A leucine near the end of a helix, with an isoleucine beside it and a glutamate one turn away, is the landmark of this site on the MPN domain of UPF0758 protein CBUD_1789 from Coxiella burnetii.

Target sequence: QLGCTQDAQQLLYAQLRHHESEVFACLFLDNRHRIIQFEKLFYGSINQASVHPREIIKRALYHNSAALIVAHNHPSGVPDPSQADRAATTHLKEALALIDVRLLDHIIIGDRNSFSFAESGLL

Starting antibody Fv: VH: EVQLVESGGGLVKPGGSLRLSCAASGFTFSDYFMHWVRQTPEKRLEWVATILLNGNRKYFPDSVKGRFTISRDNAKNSLYLQMNSLRAEDTAVYYCARFDLDLETLKPRGLDVWGQGTTVTVSS VL: DIVMTQTPLSLSVTPGQPASISCKSSQRLVDSYGKGAFNWYLQKPGQSPQLLIYYVSNRFSGVPDRFSGSGSGTDFTLKISRVEAEDVGVYYCMQIIKARATFGGGTKVEIK

This is the structural model for those sequences.
């Protein structure tokens, strides 16, 4: 239940690293953790006010997802999570659990590397 | 204000079918999960079905799985329960109920609004 | 499957006296964040159930402060500090986990 595959991190890195502002994206997964769809959902500074669990839930149900990996970039290039990133991740995990959708990881994309909440024990 | 009104109950023979409807008003229907809950003659409450926002996810207890189906029409603010292969033990008052997630506080209110119920009687 | 066991099955209370209703779950009511989705309902005679307490201890809008809920793990309690005539009816506990709801068997409260 914890962890993110290196393939998912590389995909998210390729998709998000060039954005000049913060972008929050979701990778929608089936029961076997195969990728159903990738969507960029929110633009601008990422926090509990800008990450909208209801919209994420609507997209997860549209795709009939069993699990998600979420990601956003830090234009600064430093992928360390802020307090706001941690709070938004916790809020989203709790919201998804209400509909039996697993949040597998939150990946933060920097210039040269990424940060995984799951691999760091923060999920 | 917020209202749920069930209809479609009645007397039916075992093995028969019946379709219940629930009309919603006073709230944004498409933002809420919806449930059917029945109350047996012994006054026990039993969950019967759940349908999520767009209708793609539906949940049922084993007692009705395969016989009942739930659907919603968000454009008409309507919830439905199709009941097939009815049995005497399905006799109950059937309620529709709204599930409030309360995503701002993450303290879900659960089934916060219930209809008045519609009676289904299954007898020979 | 989760089983919710309520005690007592019925309760006859002198007006103005306290009442206490217990609900025990066959499984620990803890979501992945340490909190349970656990509610109390009252069904007054001739009416549909109405929400009293949600998320273990939160009073729903319009519910008098004489109603309080508490508990954790598998054991939950509804207390009425001073029973009034309008409190007569059947009380049910309920939990929802993974979109599936389970109800207790009910506790009938009467005024003697």
């Amino acid at each position: 239940q914890l962890g993110c595959t290196q393939d998912a991190q590389q995909l998210l890195y390729a998709q998000l690293r060039h954005h000049e502002s913060e972008v929050f994206a979701c990778l929608f997964l089936d029961n076997r953790h195969r990728i159903i769809q990738f969507e960029k959902l929110f633009y601008g500074s990422i926090n509990q006010a800008s990450v909208h669990p209801r919209e994420i839930i609507k997209r997860a149900l549209y795709h009939n997802s069993a699990a998600l990996i979420v990601a956003h970039n830090h234009p600064s290039g430093v992928p360390d999570p802020s307090q706001a990133d941690r709070a938004a991740t916790t809020h989203l995990k709790e919201a998804l659990a209400l509909i039996d959708v697993r949040l597998l990881d939150h990946i933060i994309i920097g210039d040269r590397n990424s940060f995984s909440f799951a691999e760091s024990g923060l999920l | 204000e917020v209202q749920l009104v069930e209809s479609g109950g009645g007397l039916v023979k075992p093995g028969g079918s019946l379709r219940l409807s629930c009309a919603a008003s006073g709230f944004t229907f498409s933002d809420y999960f919806m449930h059917w809950v029945r109350q047996t003659p012994e006054k026990r409450l039993e969950w019967v079905a759940t349908i999520l926002l767009n209708g793609n996810r539906k949940y049922f207890p084993d007692s009705v799985k395969g016989r009942f189906t739930i659907s919603r029409d968000n454009a008409k603010n309507s919830l439905y329960l199709q009941m097939n292969s009815l049995r005497a033990e399905d006799t109950a008052v059937y309620y529709c109920a709204r599930f409030d997630l309360d995503l701002e506080t993450l303290k879900p209110r659960g089934l916060d609004v219930w209809g008045q119920g519609t009676t289904v009687t299954v007898s020979s | 499957d989760i089983v919710m066991t309520q005690t007592p099955l019925s309760l006859s209370v002198t007006p103005g006296q306290p009442a206490s209703i217990s609900c025990k779950s066959s499984q620990r009511l803890v979501d992945s964040y340490g909190k349970g989705a656990f509610n109390w309902y009252l069904q007054k005679p001739g009416q549909s159930p109405q929400l009293l307490i949600y998320y273990v201890s939160n009073r729903f809008s319009g519910v008098p402060d004489r109603f309080s809920g508490s508990g954790s793990g598998t054991d939950f309690t509804l207390k009425i500090s001073r029973v009034e005539a309008e409190d007569v009816g059947v009380y049910y506990c309920m939990q929802i986990i993974k979109a599936r709801a389970t109800f207790g068997g009910g506790t009938k409260v009467e005024i003697k």

Every structure and every effect on binding described here is computed, not measured. Binder residues are marked heavy or light, and unmarked residues are the target's. Numbering runs sequentially along each chain and follows no antibody scheme.

Trial 1 changes Y to S at light position 33, in CDR-L1. The starting design has no reliable placement on the target, so its residues have no contacts to assign. The predicted binding call is unchanged: the variant is just as poor and just as unsettled.

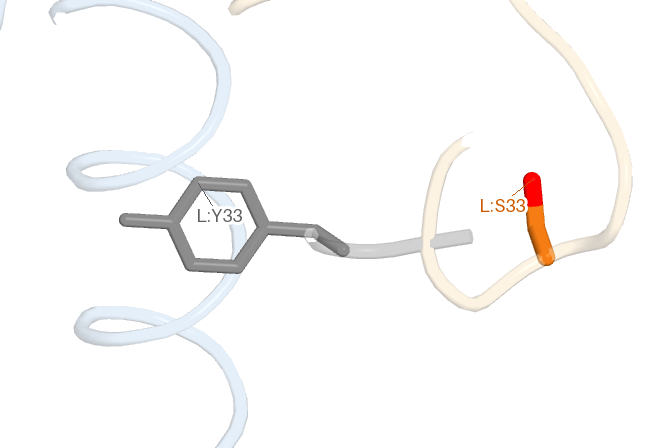
Y to S at light 33 (old side chain gray, new orange), with the old binder laid onto the new pose and no target residue (blue elsewhere) close enough to draw. Throughout, dashed lines are the polar contacts of just the one model drawn; only those that persist from model to model count as bonds in the text.

Trial 2 changes L to G at heavy position 106, in CDR-H3. The prediction places it level with the running best, which is still the start. Removing this side chain is not enough to settle the complex.

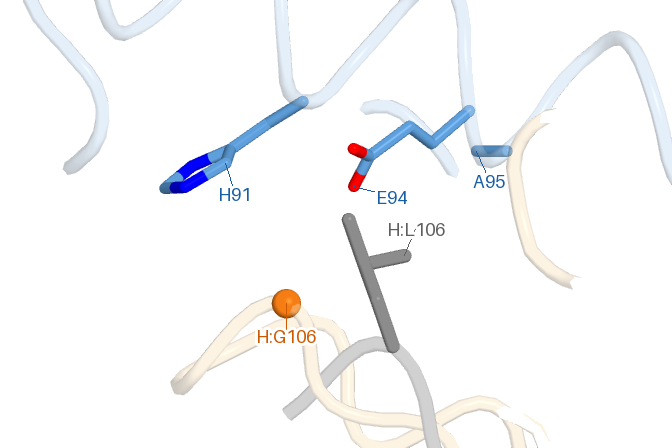
L to G at heavy 106, with target H91, E94 and A95.

Trial 3 changes N to G at heavy position 56, in CDR-H2. This seems not to matter for predicted binding. Glycine allows more backbone freedom, but no dependable pose emerges.

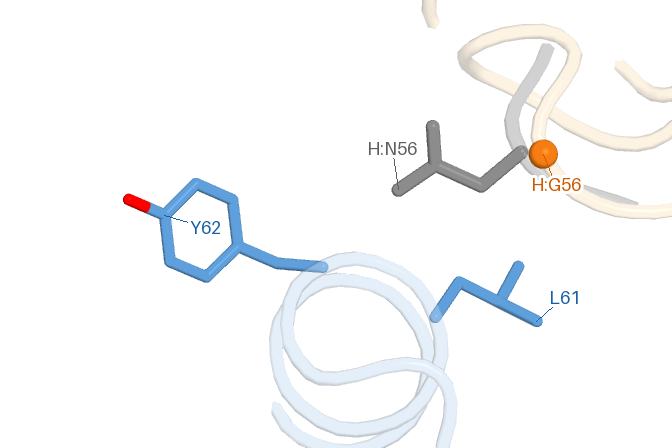
N to G at heavy 56, with target L61 and Y62.

Trial 4 changes R to H at heavy position 57, also in CDR-H2. Compared with the running best, it produces equally poor modelled binding. The shorter, mostly neutral side chain leaves the placement uncertain.

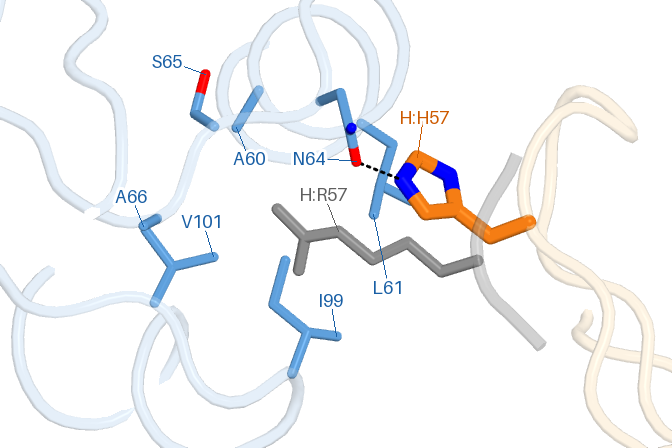
R to H at heavy 57, with target residues including L61, N64 and I99.

Trial 5 changes L to S at heavy position 106. The predicted association is on par with the running best. Serine does no more than glycine to define an interface, and the start stays in place.

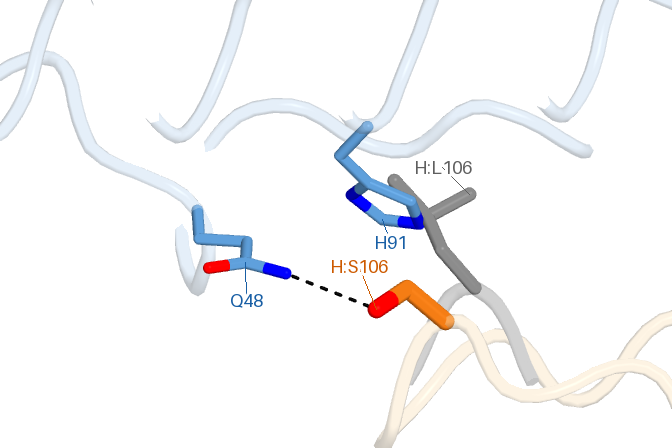
L to S at heavy 106, the old binder laid onto the new pose, with target Q48 and H91.

Trial 6 changes P to L at heavy position 108, another CDR-H3 residue without assignable contacts. This binder is a stronger predicted hit and becomes the running best. The complex now has a credible pose, with heavy L108 resting against L98. Leucine probably supplies a hydrophobic anchor, though releasing the loop from proline's backbone constraint could also help.

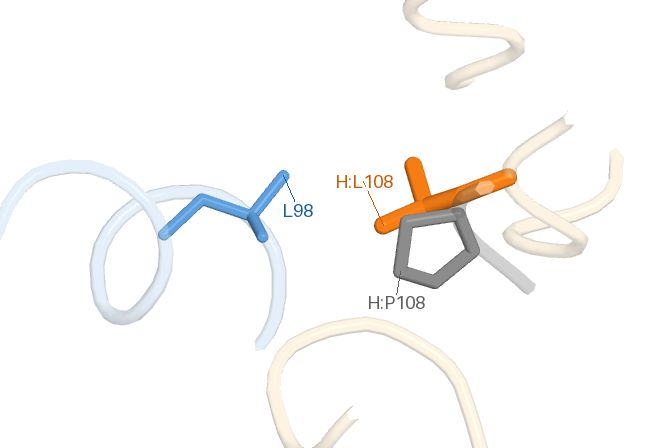
P to L at heavy 108, with target L98.

Trial 7 changes L to F at heavy position 53, D to G at heavy 102, L to G at heavy 106 and I to V at light 97. Beforehand, heavy L53 in CDR-H2 lies against L61, heavy L106 meets H91 and E94, and the other two have no lasting contact. The predicted binding call is improved, and all four are kept.

The pose shifts. Heavy F53 covers R54, I57 and K58, both glycines graze H91, heavy G106 also brushes Q48, and light V97 stays clear. Heavy D31 gains a salt bridge to R54, and heavy F33 and heavy F99 close around L98, while heavy N54 and heavy N56 lose their hold on L61. A slimmer CDR-H3 may let the aromatic rings reach the hydrophobic patch, but no single change can take the credit.

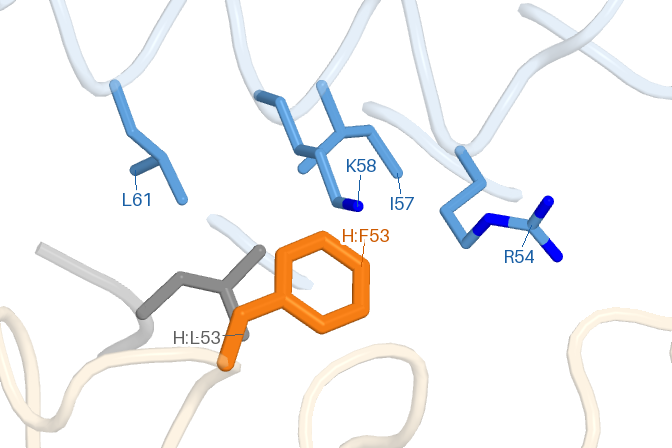
L to F at heavy 53, with target R54, I57, K58 and L61.

Trial 8 changes L to I at heavy position 103, E to L at heavy 104, Y to D at light 33 and K to R at light 98. Heavy L103 sits against P53 and R54, light K98 skims A97, L98 and D100, and the others make no regular contact. The prediction places the set slightly above the running best, so it is carried forward. Heavy I103 keeps only P53, and the other positions behave as before. These contacts do not explain the small gain.

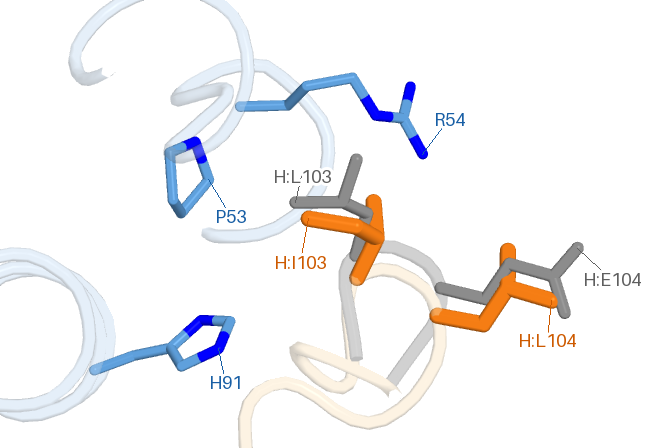
L to I at heavy 103 and E to L at heavy 104, with target P53, R54 and H91.

Trial 9 changes D to G at light position 31, I to A at light 96 and A to I at light 101. Only light I96, in CDR-L3, reaches the target, brushing L98. The combination seems to help predicted binding and is kept. Light A96 still brushes L98, light G31 grazes E94, light I101 stays clear, and heavy I103 picks up R54. Removing a negative charge near E94 may ease repulsion, although that change is not tested alone.

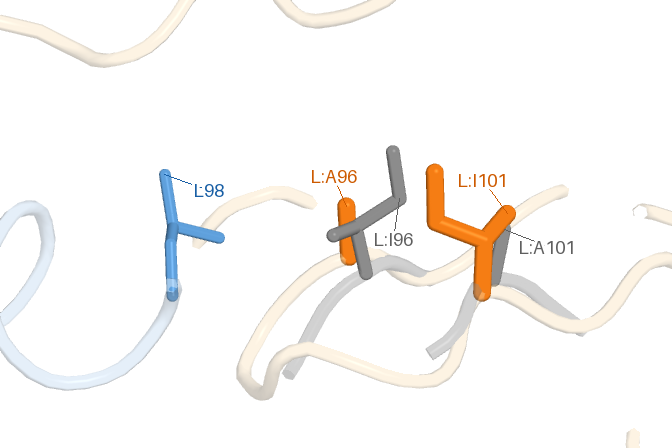
I to A at light 96 and A to I at light 101, with target L98.

Trial 10 changes F to W at heavy position 33, F to Q at heavy 53, R to L at heavy 57 and V to R at light 30. Heavy F33, in CDR-H1, contacts I57, L98 and I99, and heavy F53 covers R54, I57 and K58. Heavy R57 lies along L61 and hydrogen-bonds to N64 and the I99 backbone, while light V30 grazes E94.

The set produces far looser modelled binding and is dropped. No reliable pose survives. Disturbing several central contacts at once probably undoes the fit, but the blame cannot be divided among them.

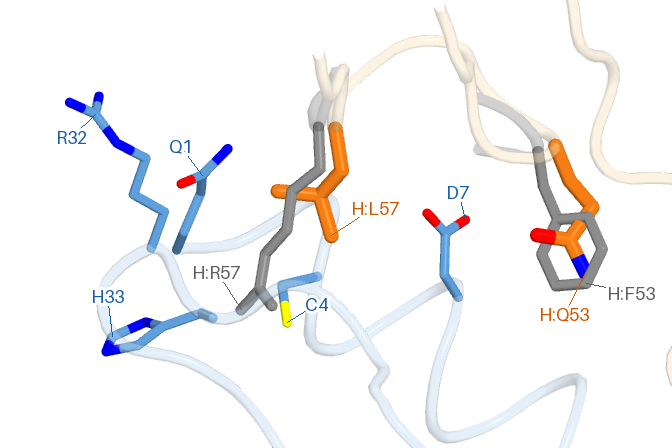
R to L at heavy 57 and F to Q at heavy 53, the old binder laid onto the new pose, with target Q1, C4, D7, R32 and H33.

Trial 11 changes A to P at light position 37, a CDR-L1 residue with no lasting contact. The predicted association is slightly favored, making this the running best. The proline only just reaches E94, so the benefit may come from stiffening the loop.

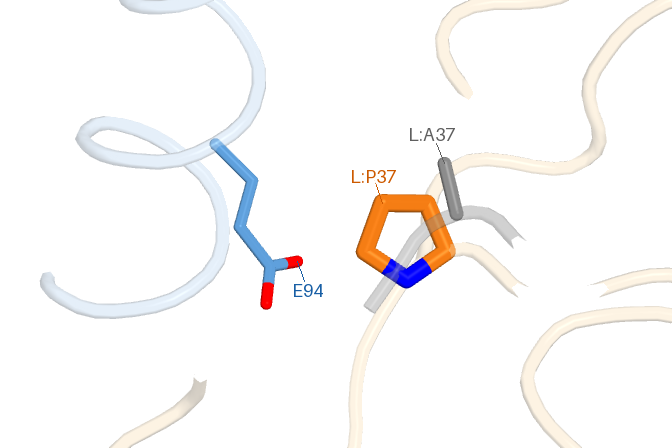
A to P at light 37, with target E94.

Trial 12 changes F back to L at heavy position 53, where the ring spans R54, I57 and K58. The binder is a comparable predicted hit, and phenylalanine stays. Leucine holds only K58, while heavy R57 gains a hydrogen bond to the S65 backbone. The ring appears dispensable here, which cautions against crediting it for trial 7.

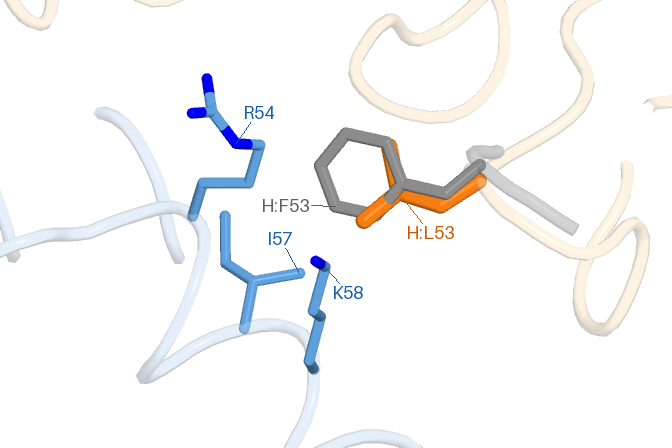
F to L at heavy 53, with target R54, I57 and K58.

Trial 13 changes K to Q at heavy position 107, which skims H91. The predicted binding call is unchanged, and lysine stays. Glutamine skims H91 too, while heavy R57 gains a hydrogen bond to N64 and heavy L101 leaves R54. The charge at this peripheral position seems to count for little.

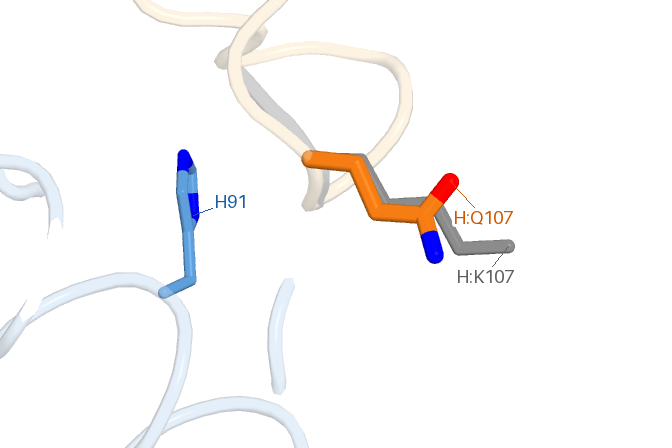
K to Q at heavy 107, with target H91.

Trial 14 changes Y to N at heavy position 59, L to N at heavy 104 and G to H at light 31. Heavy Y59, in CDR-H2, rests on I99 and hydrogen-bonds to its backbone, while the others currently have no steady partner. The prediction places the set level with the running best, and it is not adopted.

Heavy N59 merely brushes L98, heavy N104 stays clear, and light H31 grazes T90, K93 and E94. New contacts from light A99 to L98 and from heavy R57 to the S65 backbone may offset the lost tyrosine.

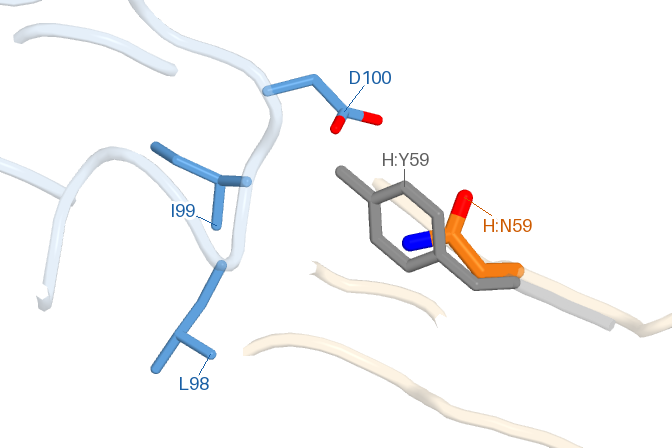
Y to N at heavy 59, with target L98, I99 and D100.

Trial 15 changes Y to R at heavy position 59, replacing the same partner of I99. This seems to hurt predicted binding and is rejected. The arginine forms a salt bridge with D100, heavy R57 bonds to N64, and light V30 meets E94. However, heavy D31 loses its salt bridge to R54, heavy F53 leaves I57, and heavy L101 leaves R54. The new charge pair at the rim apparently fails to repay the loosened grip on I99 and the R54 helix.

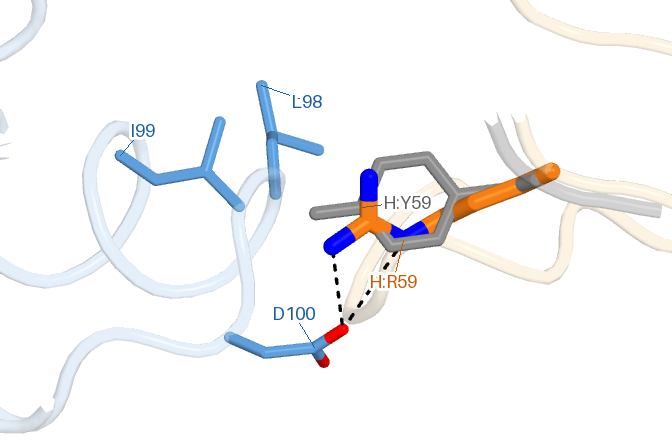
Y to R at heavy 59, with target L98, I99 and D100.

Trial 16 changes R to N at heavy position 57, Y to R at light 55, V to I at light 97 and R to V at light 98. Heavy R57 holds L61 and the I99 backbone, and light Y55, in CDR-L2, leans on E94 and hydrogen-bonds to it. Light V97 grazes A97, and light R98 grazes A97 and L98. The set produces looser modelled binding and is dropped.

Heavy N57 keeps L61 but loses the backbone bond, light R55 forms a salt bridge with E94, and the grazing contacts persist. Heavy S30, heavy L101 and heavy G102 gain contacts with R54, A95 and H91 respectively, yet heavy F33 leaves I57 and L98, and heavy D31 no longer presses against R54. Lost central packing is a plausible cause, though no change is isolated.

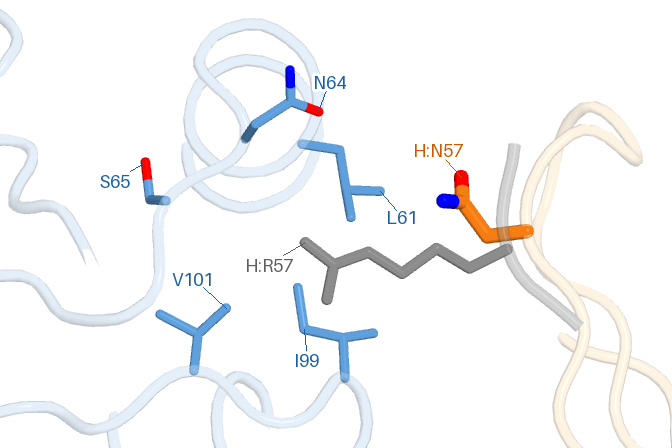
R to N at heavy 57, with target L61, N64, S65, I99 and V101.

Trial 17 changes T to D at heavy position 105, which lightly touches Q48. The predicted association is on par with the running best, so threonine stays. Aspartate touches Q48 just as lightly. New hydrogen bonds from heavy D31 and heavy R57 may balance the CDR-H3 packing lost at P53, R54 and A95.

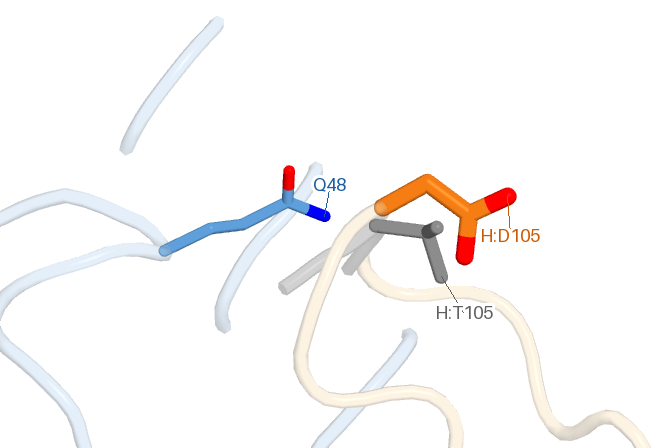
T to D at heavy 105, with target Q48.

Trial 18 changes G to S at heavy position 102, which grazes H91. This binder is a far weaker predicted hit, and glycine stays. Serine still grazes H91, but neighboring heavy L101 loses its backbone hydrogen bond to H91 and its contact with R54, and heavy F33 leaves I57. Heavy I103 now meets Q48 and V51, and heavy R57 bonds to the S65 backbone. The loop probably needs a backbone shape or close approach that glycine allows and even a small side chain disrupts.

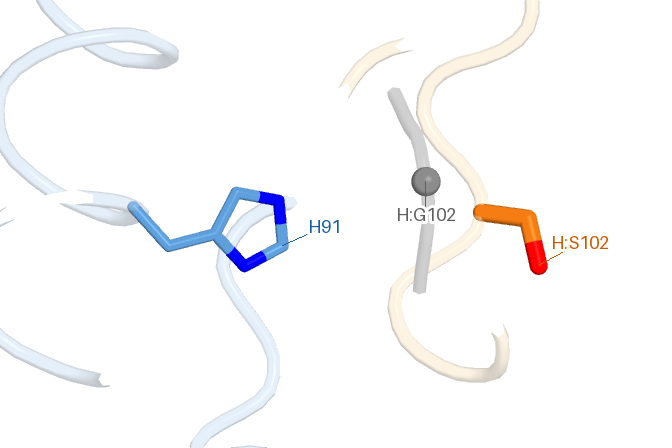
G to S at heavy 102, with target H91.

Trial 19 changes T to S at heavy position 105, again beside Q48. This seems not to matter for predicted binding and is not kept. Serine retains the faint contact. Light R98 gains a salt bridge to D100 and heavy R57 a bond to the S65 backbone, while heavy L101 leaves R54. The position appears tolerant of small polar residues.

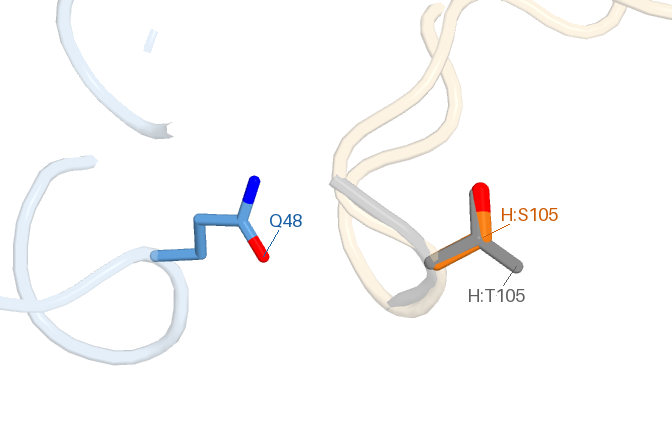
T to S at heavy 105, with target Q48.

The best design overall is the one from trial 11, which has a confidently modelled interface and is predicted to bind far better than the start: VH: EVQLVESGGGLVKPGGSLRLSCAASGFTFSDYFMHWVRQTPEKRLEWVATILFNGNRKYFPDSVKGRFTISRDNAKNSLYLQMNSLRAEDTAVYYCARFDLGILTGKLRGLDVWGQGTTVTVSS VL: DIVMTQTPLSLSVTPGQPASISCKSSQRLVGSDGKGPFNWYLQKPGQSPQLLIYYVSNRFSGVPDRFSGSGSGTDFTLKISRVEAEDVGVYYCMQAVRARITFGGGTKVEIK

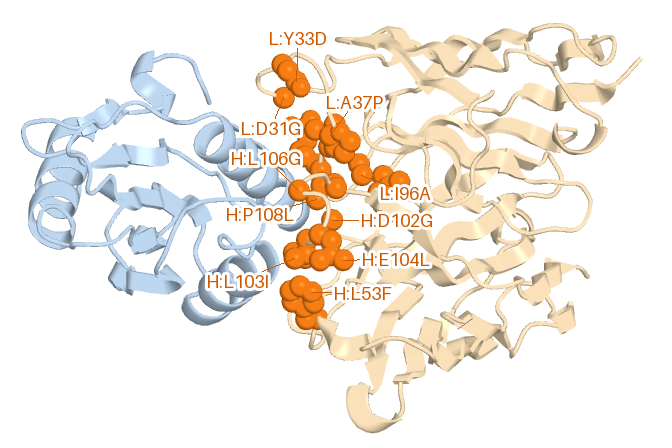
The final complex, with the target pale blue, the binder pale orange and side chains that differ from the start as orange spheres.

The predictions favor hydrophobic cover over L98, I99, I57 and L61. Leucine at heavy 108 has the clearest individual support, and it ends up against E94, A95 and L98. Phenylalanines at heavy 33 and heavy 99 join it around L98, and heavy L52 covers L61 and I99. Heavy 53 accepts either phenylalanine or leucine.

Around that center, the favored design pairs heavy D31 with R54 and light Y55 with E94, while heavy R57 and heavy Y59 hydrogen-bond to the I99 backbone. In CDR-H3, heavy I103 rests on P53, and the backbones of heavy L101 and heavy G106 bond to H91 and Q48. Loop shape seems to matter, since glycine is strongly preferred to serine at heavy 102 and proline helps slightly at light 37. Heavy 105 and heavy 107 tolerate the polar replacements tried.

The predictions argue against proline at heavy 108, a side chain at heavy 102, arginine at heavy 59 and replacing several central contacts together. They also disfavor designs that gain a salt bridge to D100 or E94 while giving up packing on the two helices.